Biochemist: What surface does the binder cover on this DUF2384 domain-containing protein from Mesorhizobium?

The target is: MAKASQVRKPKGESPTSGAWEQISTPHGGFREGEVAPGRFQLPPNSIDNLKALGFTNDEIYRIVAPRRTLARRKELNQRLTTSESDRVLRLERISAMADRVFADHEKAQRWLRKRSRVLNEAPIELLQSETGATLVEEELHRIDYGMFS

The starting minibinder is: MTDKEYYRRMASLAADSISFIRGELAEARRVVERSGTEADRARVAEIEEDLEYNRKYFEYFSEKAQ

Structure prediction before any mutation:
């Protein structure tokens, strides 16, 4: 069951949810509700950005799309699907959130891969689904706010 | 990564998408010139819409990264 977001908000602005809502309402050309995170289709080379953050090929193939699928996207010079693109953006967002919470990229990357007692598995194993990603985000919020309780 | 670094990464992703989509748009326009079907013109319009969305995201994340 989800906890009340007021209590568990991290310090400062979250770069994920708020940023997308703000984009959907700017005077500069987006109308409210027209743009959602699942609207964009990233180029296939966006996978290299995830590797630069420290995600392994095996993790990318499990979370974003199978190796054969991603290879075909590059071969045919095709954008990722919206679902595949959302999974890339999810990993970017979670990595940024963890970096902020732990204030150290290496610690954040290690945390993603260590079994969490609260989550009952490593956070990265939950990132294949939106429900799992939400649980990981909630745990990051809990850790951030717990530092002040 | 800091919030500014995250916004810079998102702006960079949007910029990469814009560059990729411009290539798709150029090819789709060449197809219209060769065959000119209604479907080909509709494809161009779809790509133009995608480009517009990506430009707006780039502008937003670039501003947030300042």
């Amino acid at each position: 069951m989800a906890k009340a977001s007021q209590v568990r908000k991290p310090k400062g602005e979250s770069p994920t949810s708020g940023a997308w809502e703000q984009i959907s309402t700017p005077h500069g050309g987006f109308r409210e509700g027209e743009v959602a995170p699942g609207r964009f289709q990233l180029p296939p080379n966006s996978i290299d950005n995830l590797k630069a953050l420290g995600f392994t090929n095996d993790e990318i193939y499990r979370i974003v799309a199978p190796r054969r699928t991603l290879a075909r996207r590059k071969e045919l010079n095709q954008r990722l699907t919206t679902s595949e693109s959302d999974r890339v953006l999810r990993l970017e967002r979670i990595s940024a959130m963890a970096d902020r919470v732990f204030a150290d990229h290496e610690k954040a990357q290690r945390w993603l891969r260590k079994r969490s007692r609260v989550l009952n598995e490593a956070p990265i194993e939950l990132l294949q689904s939106e429900t799992g990603a939400t649980l990981v985000e909630e745990e990051l919020h809990r850790i951030d706010y717990g530092m002040f309780s | 990564m800091t919030d500014k670094e995250y916004y810079r990464r998102m702006a960079s992703l949007a910029a990469d998408s814009i560059s990729f989509i411009r290539g798709e748009l150029a090819e789709a326009r060449r197809v219209v010139e060769r065959s000119g079907t209604e479907a080909d013109r509709a494809r161009v319009a779809e790509i133009e819409e995608d480009l517009e969305y990506n430009r707006k995201y780039f502008e937003y994340f670039s501003e947030k990264a300042q």

Structural biologist: Its two helices cover a helical patch, including target L89, E92 and A96, and loops bearing F30, F40, P43 and R79. All structures and binding changes here are model predictions, not laboratory measurements. Each step alters the incumbent, the best binder so far.

Biochemist: What does L13->M do, in the binder's first helix?

Structural biologist: It is computed to be favorable, and is carried forward. Leucine lies against target E92; methionine also reaches L42, probably because its longer, flexible chain fits that hydrophobic spot.

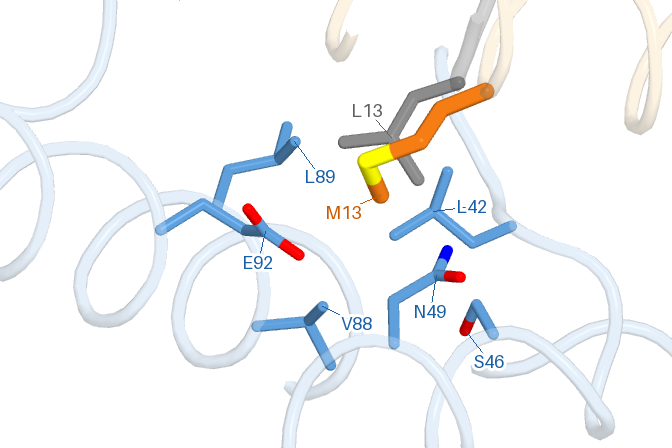
L13->M near target L42, L89 and E92, with the old side chain gray, the new one orange and target residues blue. Dashes in these pictures mark polar contacts in a single prediction; only those that persist from model to model count as bonds in the text.

Biochemist: And I21->Y, further along?

Structural biologist: It ranks far lower, so the incumbent stays. Isoleucine rests against target R79. The variant cannot be placed reliably; perhaps the ring is too bulky there.

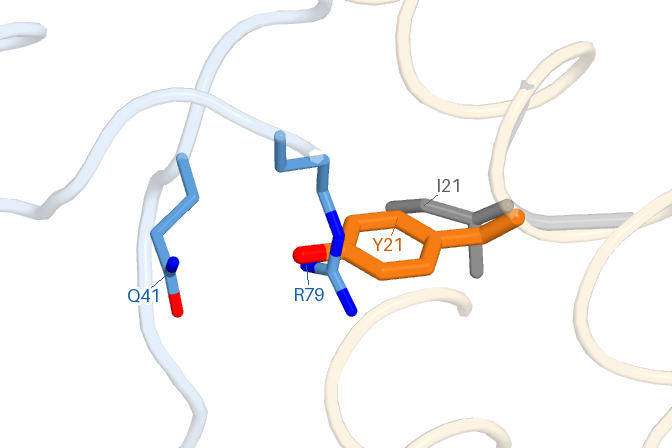
I21->Y laid onto the earlier pose, near target Q41 and R79.

Biochemist: What about Y60->F, in the second helix?

Structural biologist: The ranking is essentially unchanged, and tyrosine stays. The binder shifts, and the ring leaves target M1 and G28 but keeps F30, suggesting the hydroxyl adds little.

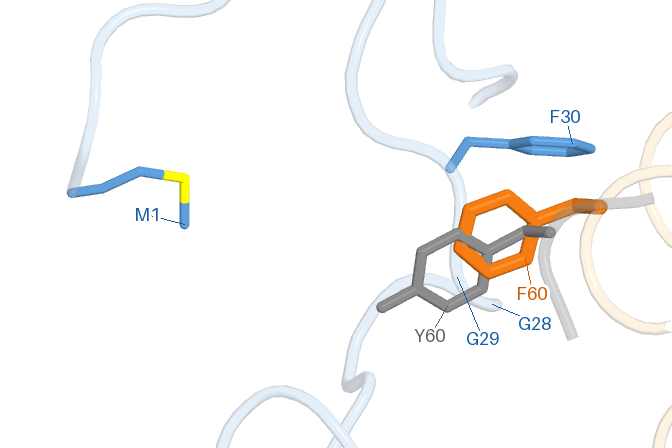
Y60->F near target M1, G28 and F30.

Biochemist: Suppose M13->R comes with K56->W.

Structural biologist: That is a poorer predicted binder, and is dropped. Arginine keeps target L42, adds L89 and forms a salt bridge with E92. Tryptophan meets W20 and V35, where lysine had no steady partner. But the binder moves, losing contacts with A96, R100 and, from position 54, F40. Neither substitution can be blamed alone.

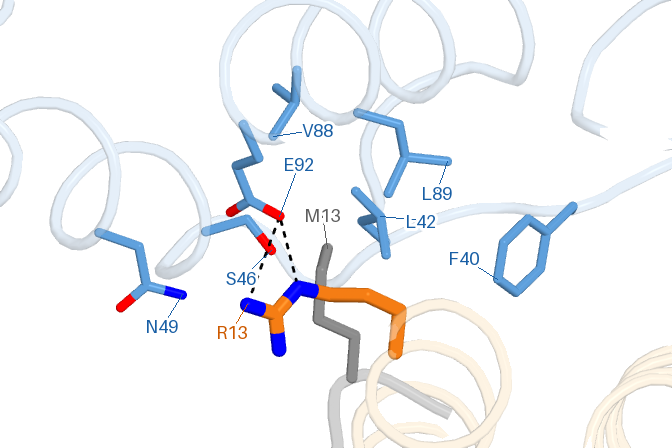
M13->R near target L42, L89 and E92.

Biochemist: How do D3->Q and N54->H fare together?

Structural biologist: The pair ranks higher and becomes the incumbent. Glutamine trades a salt bridge with target R100 for contact with W20 and a hydrogen bond to A19's backbone. Histidine keeps F40 and adds a bond to Q41's backbone. As the binder resettles, its S17 and Y53 bond to the backbone of that same loop. These bonds plausibly help, but the credit cannot be divided.

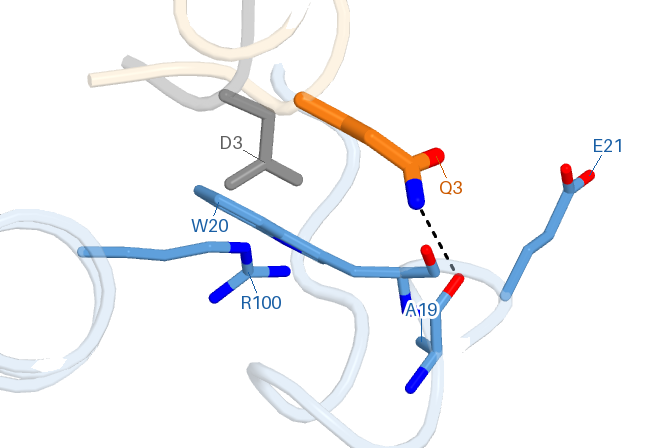
D3->Q near target A19, W20 and R100.

Biochemist: Next, Y6->E with D50->N?

Structural biologist: By the model, that is far less likely to bind, and its placement is uncertain. The incumbent's tyrosine lies against target W20, R93 and A96, and its aspartate pairs with R79. Losing either the ring or the aspartate's charge could be responsible.

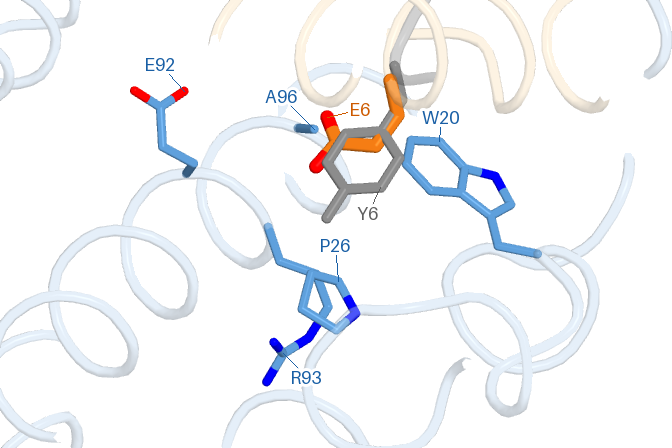
Y6->E laid onto the earlier pose, near target W20, R93 and A96.

Biochemist: What happens with S17->T?

Structural biologist: It ranks lower. Serine touches target F40 and bonds to Q41's backbone; threonine instead meets P43, and binder Y53 loses its bond to R39's backbone. The extra methyl may keep the hydroxyl from nestling against the loop.

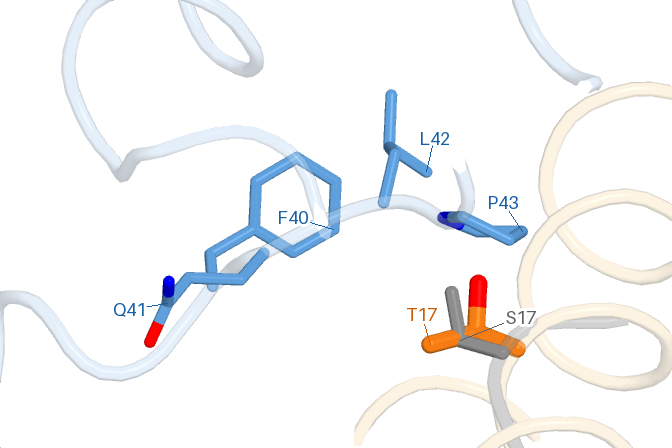
S17->T near target F40, Q41 and P43.

Biochemist: And Q3->D with S17->N?

Structural biologist: The combination is computed to be strongly unfavorable. Aspartate gives up target A19 and W20 and only grazes R100. Asparagine, like threonine, exchanges F40 and Q41 for P43, and the binder shifts. That fits a preference for something small at 17, though both substitutions may contribute.

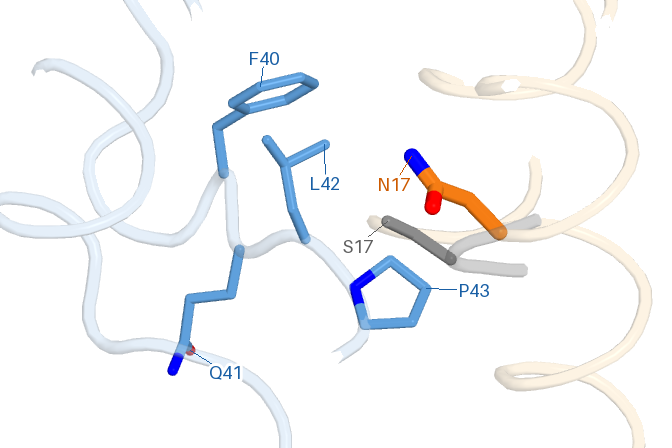
S17->N near target F40, Q41 and P43.

Biochemist: What of Q3->W with D50->E?

Structural biologist: It ranks about level, so the incumbent stands. Tryptophan leaves target A19 and W20 for A96, M97 and R100, while glutamate preserves the R79 salt bridge. The binder shifts, and gains and losses elsewhere may cancel.

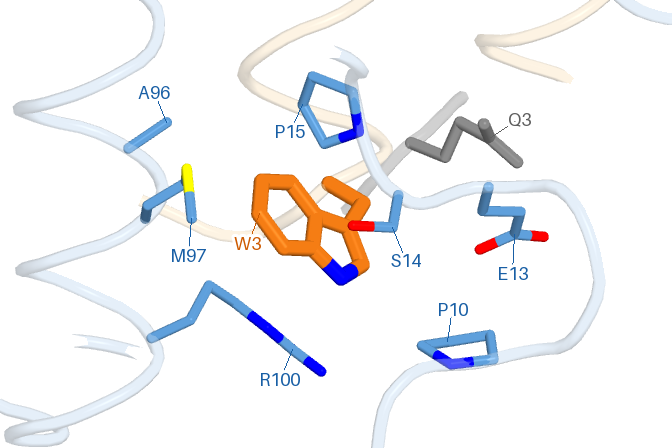
Q3->W near target A96, M97 and R100.

Biochemist: Does R9->T make a difference?

Structural biologist: It gives a poorer predicted binder. Arginine forms a salt bridge with target E92, which the short, neutral threonine hardly reaches. Binder Y53 also loses its bond to R39's backbone.

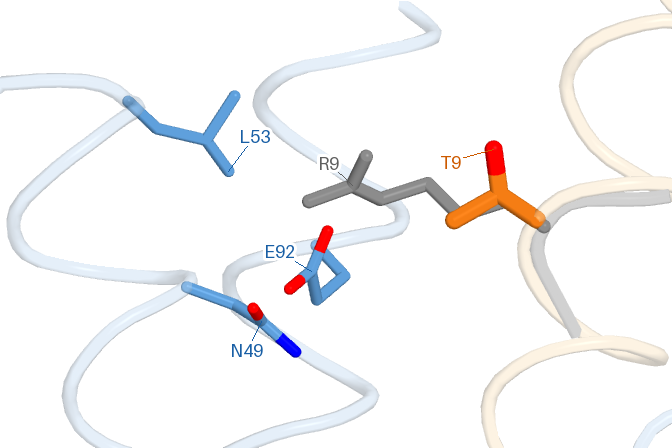
R9->T near target N49, L53 and E92.

Biochemist: And Y60->H?

Structural biologist: The step is computed to be roughly neutral and is not kept. Histidine loses tyrosine's contact with target S24 but retains F30, which binder F61 now touches too. This position seems to tolerate different rings.

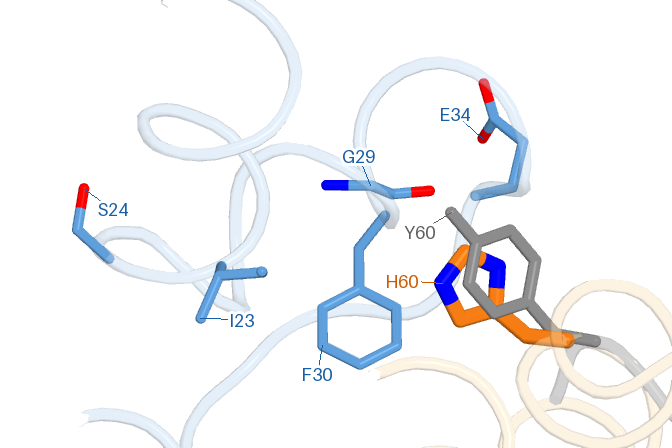
Y60->H near target S24 and F30.

Biochemist: How about D50->P, within the second helix?

Structural biologist: It ranks far lower, and the model finds no dependable arrangement. Proline cannot make aspartate's salt bridge with target R79, and may also distort the helix.

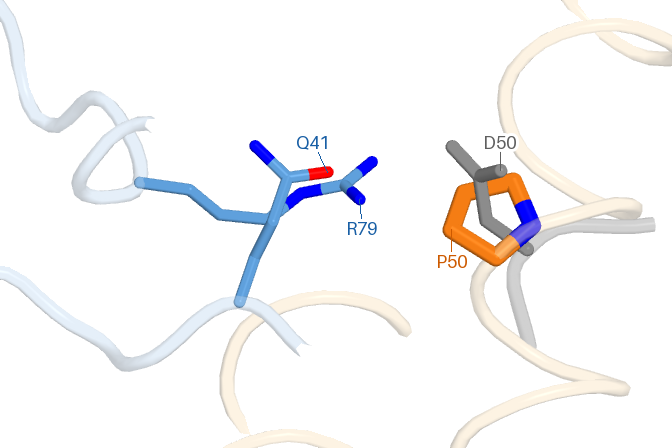
D50->P laid onto the earlier pose, near target Q41 and R79.

Biochemist: What if E24->G accompanies D50->E?

Structural biologist: That variant is a much poorer predicted binder, with no trustworthy placement. Both original acids pair with target R79. Glutamate at 50 was tolerated earlier, albeit alongside another substitution, so suspicion falls on glycine, which removes a charge and tends to loosen helices.

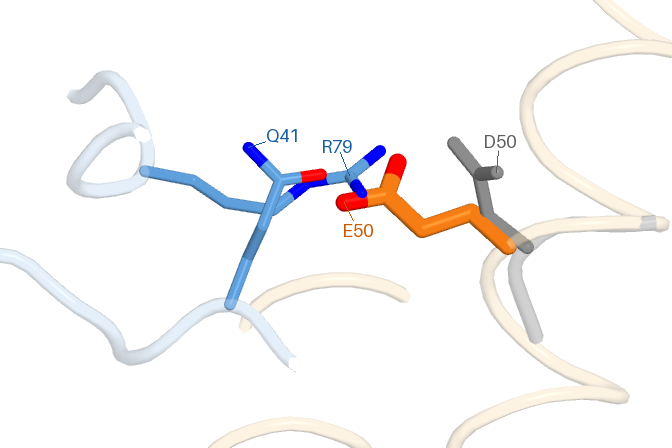
D50->E laid onto the earlier pose, near target Q41 and R79.

Biochemist: And E24->H with Y53->F?

Structural biologist: Binding is far less likely, by the model, which cannot settle on a complex. Histidine removes an acid that pairs with target R79. Phenylalanine keeps a ring for V35, R39 and F40, but lacks the hydroxyl that bonds to the backbone of A36 and R39. Either loss could matter.

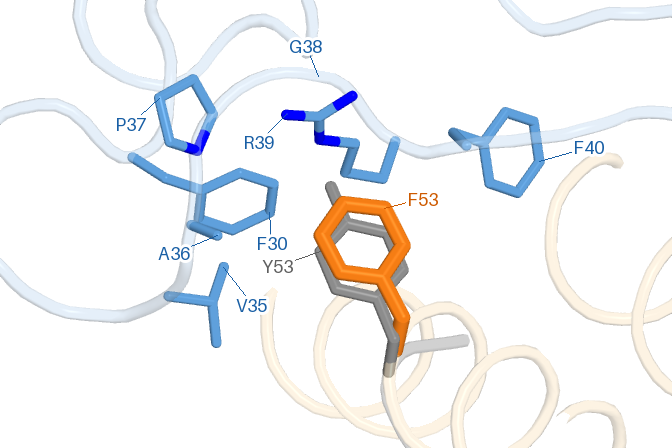
Y53->F laid onto the earlier pose, near target V35, A36, R39 and F40.

Biochemist: What does R9->V give?

Structural biologist: It is computed to be strongly unfavorable. The salt bridge with target E92 disappears and valine finds no lasting partner, while binder S17 and Y53 lose contacts with the F40 loop. As with threonine, length and charge seem to be missed, though the contacts don't clearly explain the steeper drop.

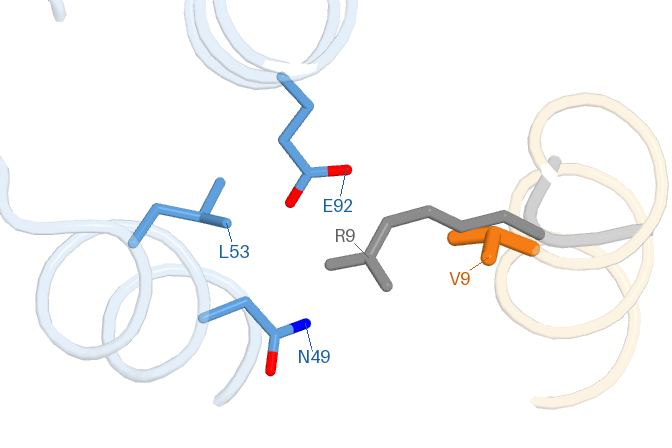
R9->V near target N49, L53 and E92.

Biochemist: How does F20->N fare?

Structural biologist: It ranks far below the incumbent, and its position on the target is unresolved. Phenylalanine sits among target P43, P44, N77, Q78 and R79, a niche that a small polar amide presumably cannot fill.

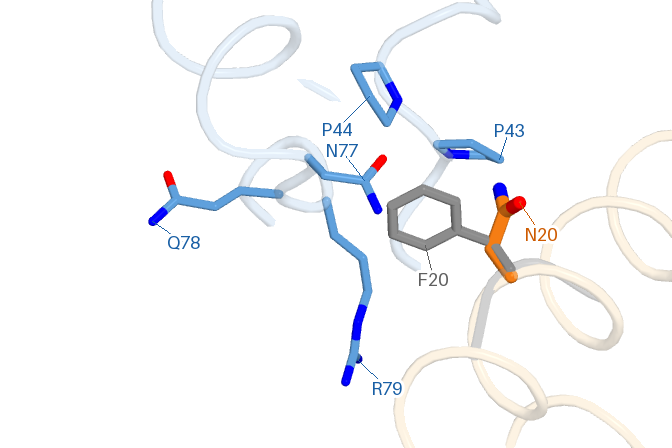
F20->N laid onto the earlier pose, near target P43, P44 and R79.

Biochemist: And H54->R?

Structural biologist: This is a much poorer predicted binder, although arginine keeps histidine's contacts with target F40 and Q41. Binder M1 and R9 gain contacts, while M13 loses target L89, and A14 and S17 lose F40. The longer chain may disturb the fit, but the contacts don't account for so large a fall.

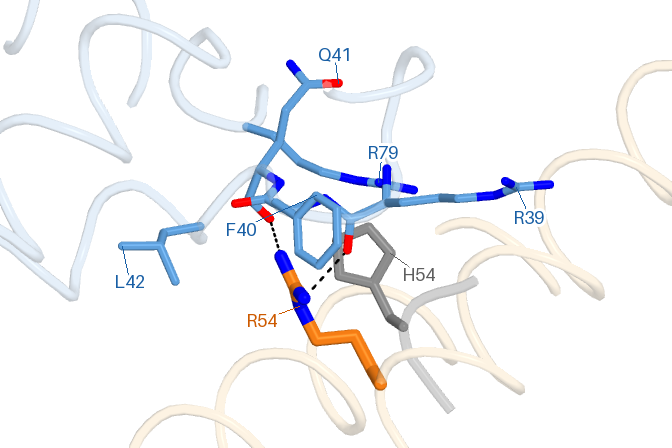
H54->R near target F40, Q41 and R79.

Biochemist: Which design comes out best overall?

Structural biologist: The one carrying L13->M, D3->Q and N54->H. It ranks far higher than the start, with a confidently predicted interface.

Its sequence is: MTQKEYYRRMASMAADSISFIRGELAEARRVVERSGTEADRARVAEIEEDLEYHRKYFEYFSEKAQ

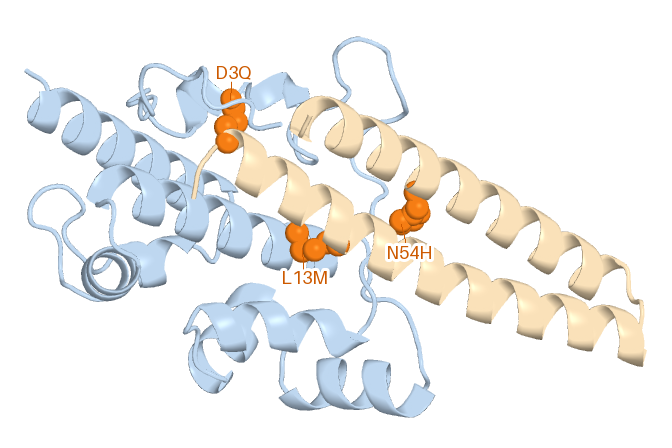
The final complex, with the target pale blue, the binder pale orange and side chains that differ from the start as orange spheres.

Biochemist: So what does this target want from a binder?

Structural biologist: Around target R79, the predictions favor acids at binder positions 24 and 50, isoleucine over tyrosine at 21, and a large hydrophobic ring at 20 against P43 and P44. On the helical patch, they favor arginine at 9 for E92 and methionine at 13 for L42. Along the F40 loop, they favor side chains that hydrogen-bond to backbone: a small serine at 17, histidine at 54 and probably tyrosine at 53. Support for Y6, E24, Y53 and Q3, and for H54 over asparagine, comes only from paired substitutions, while position 60 accepts several rings.

The predictions argue against removing the charged partners of R79 and E92, enlarging 17 or 21, making 20 small and polar, and putting proline at 50 or arginine at 54.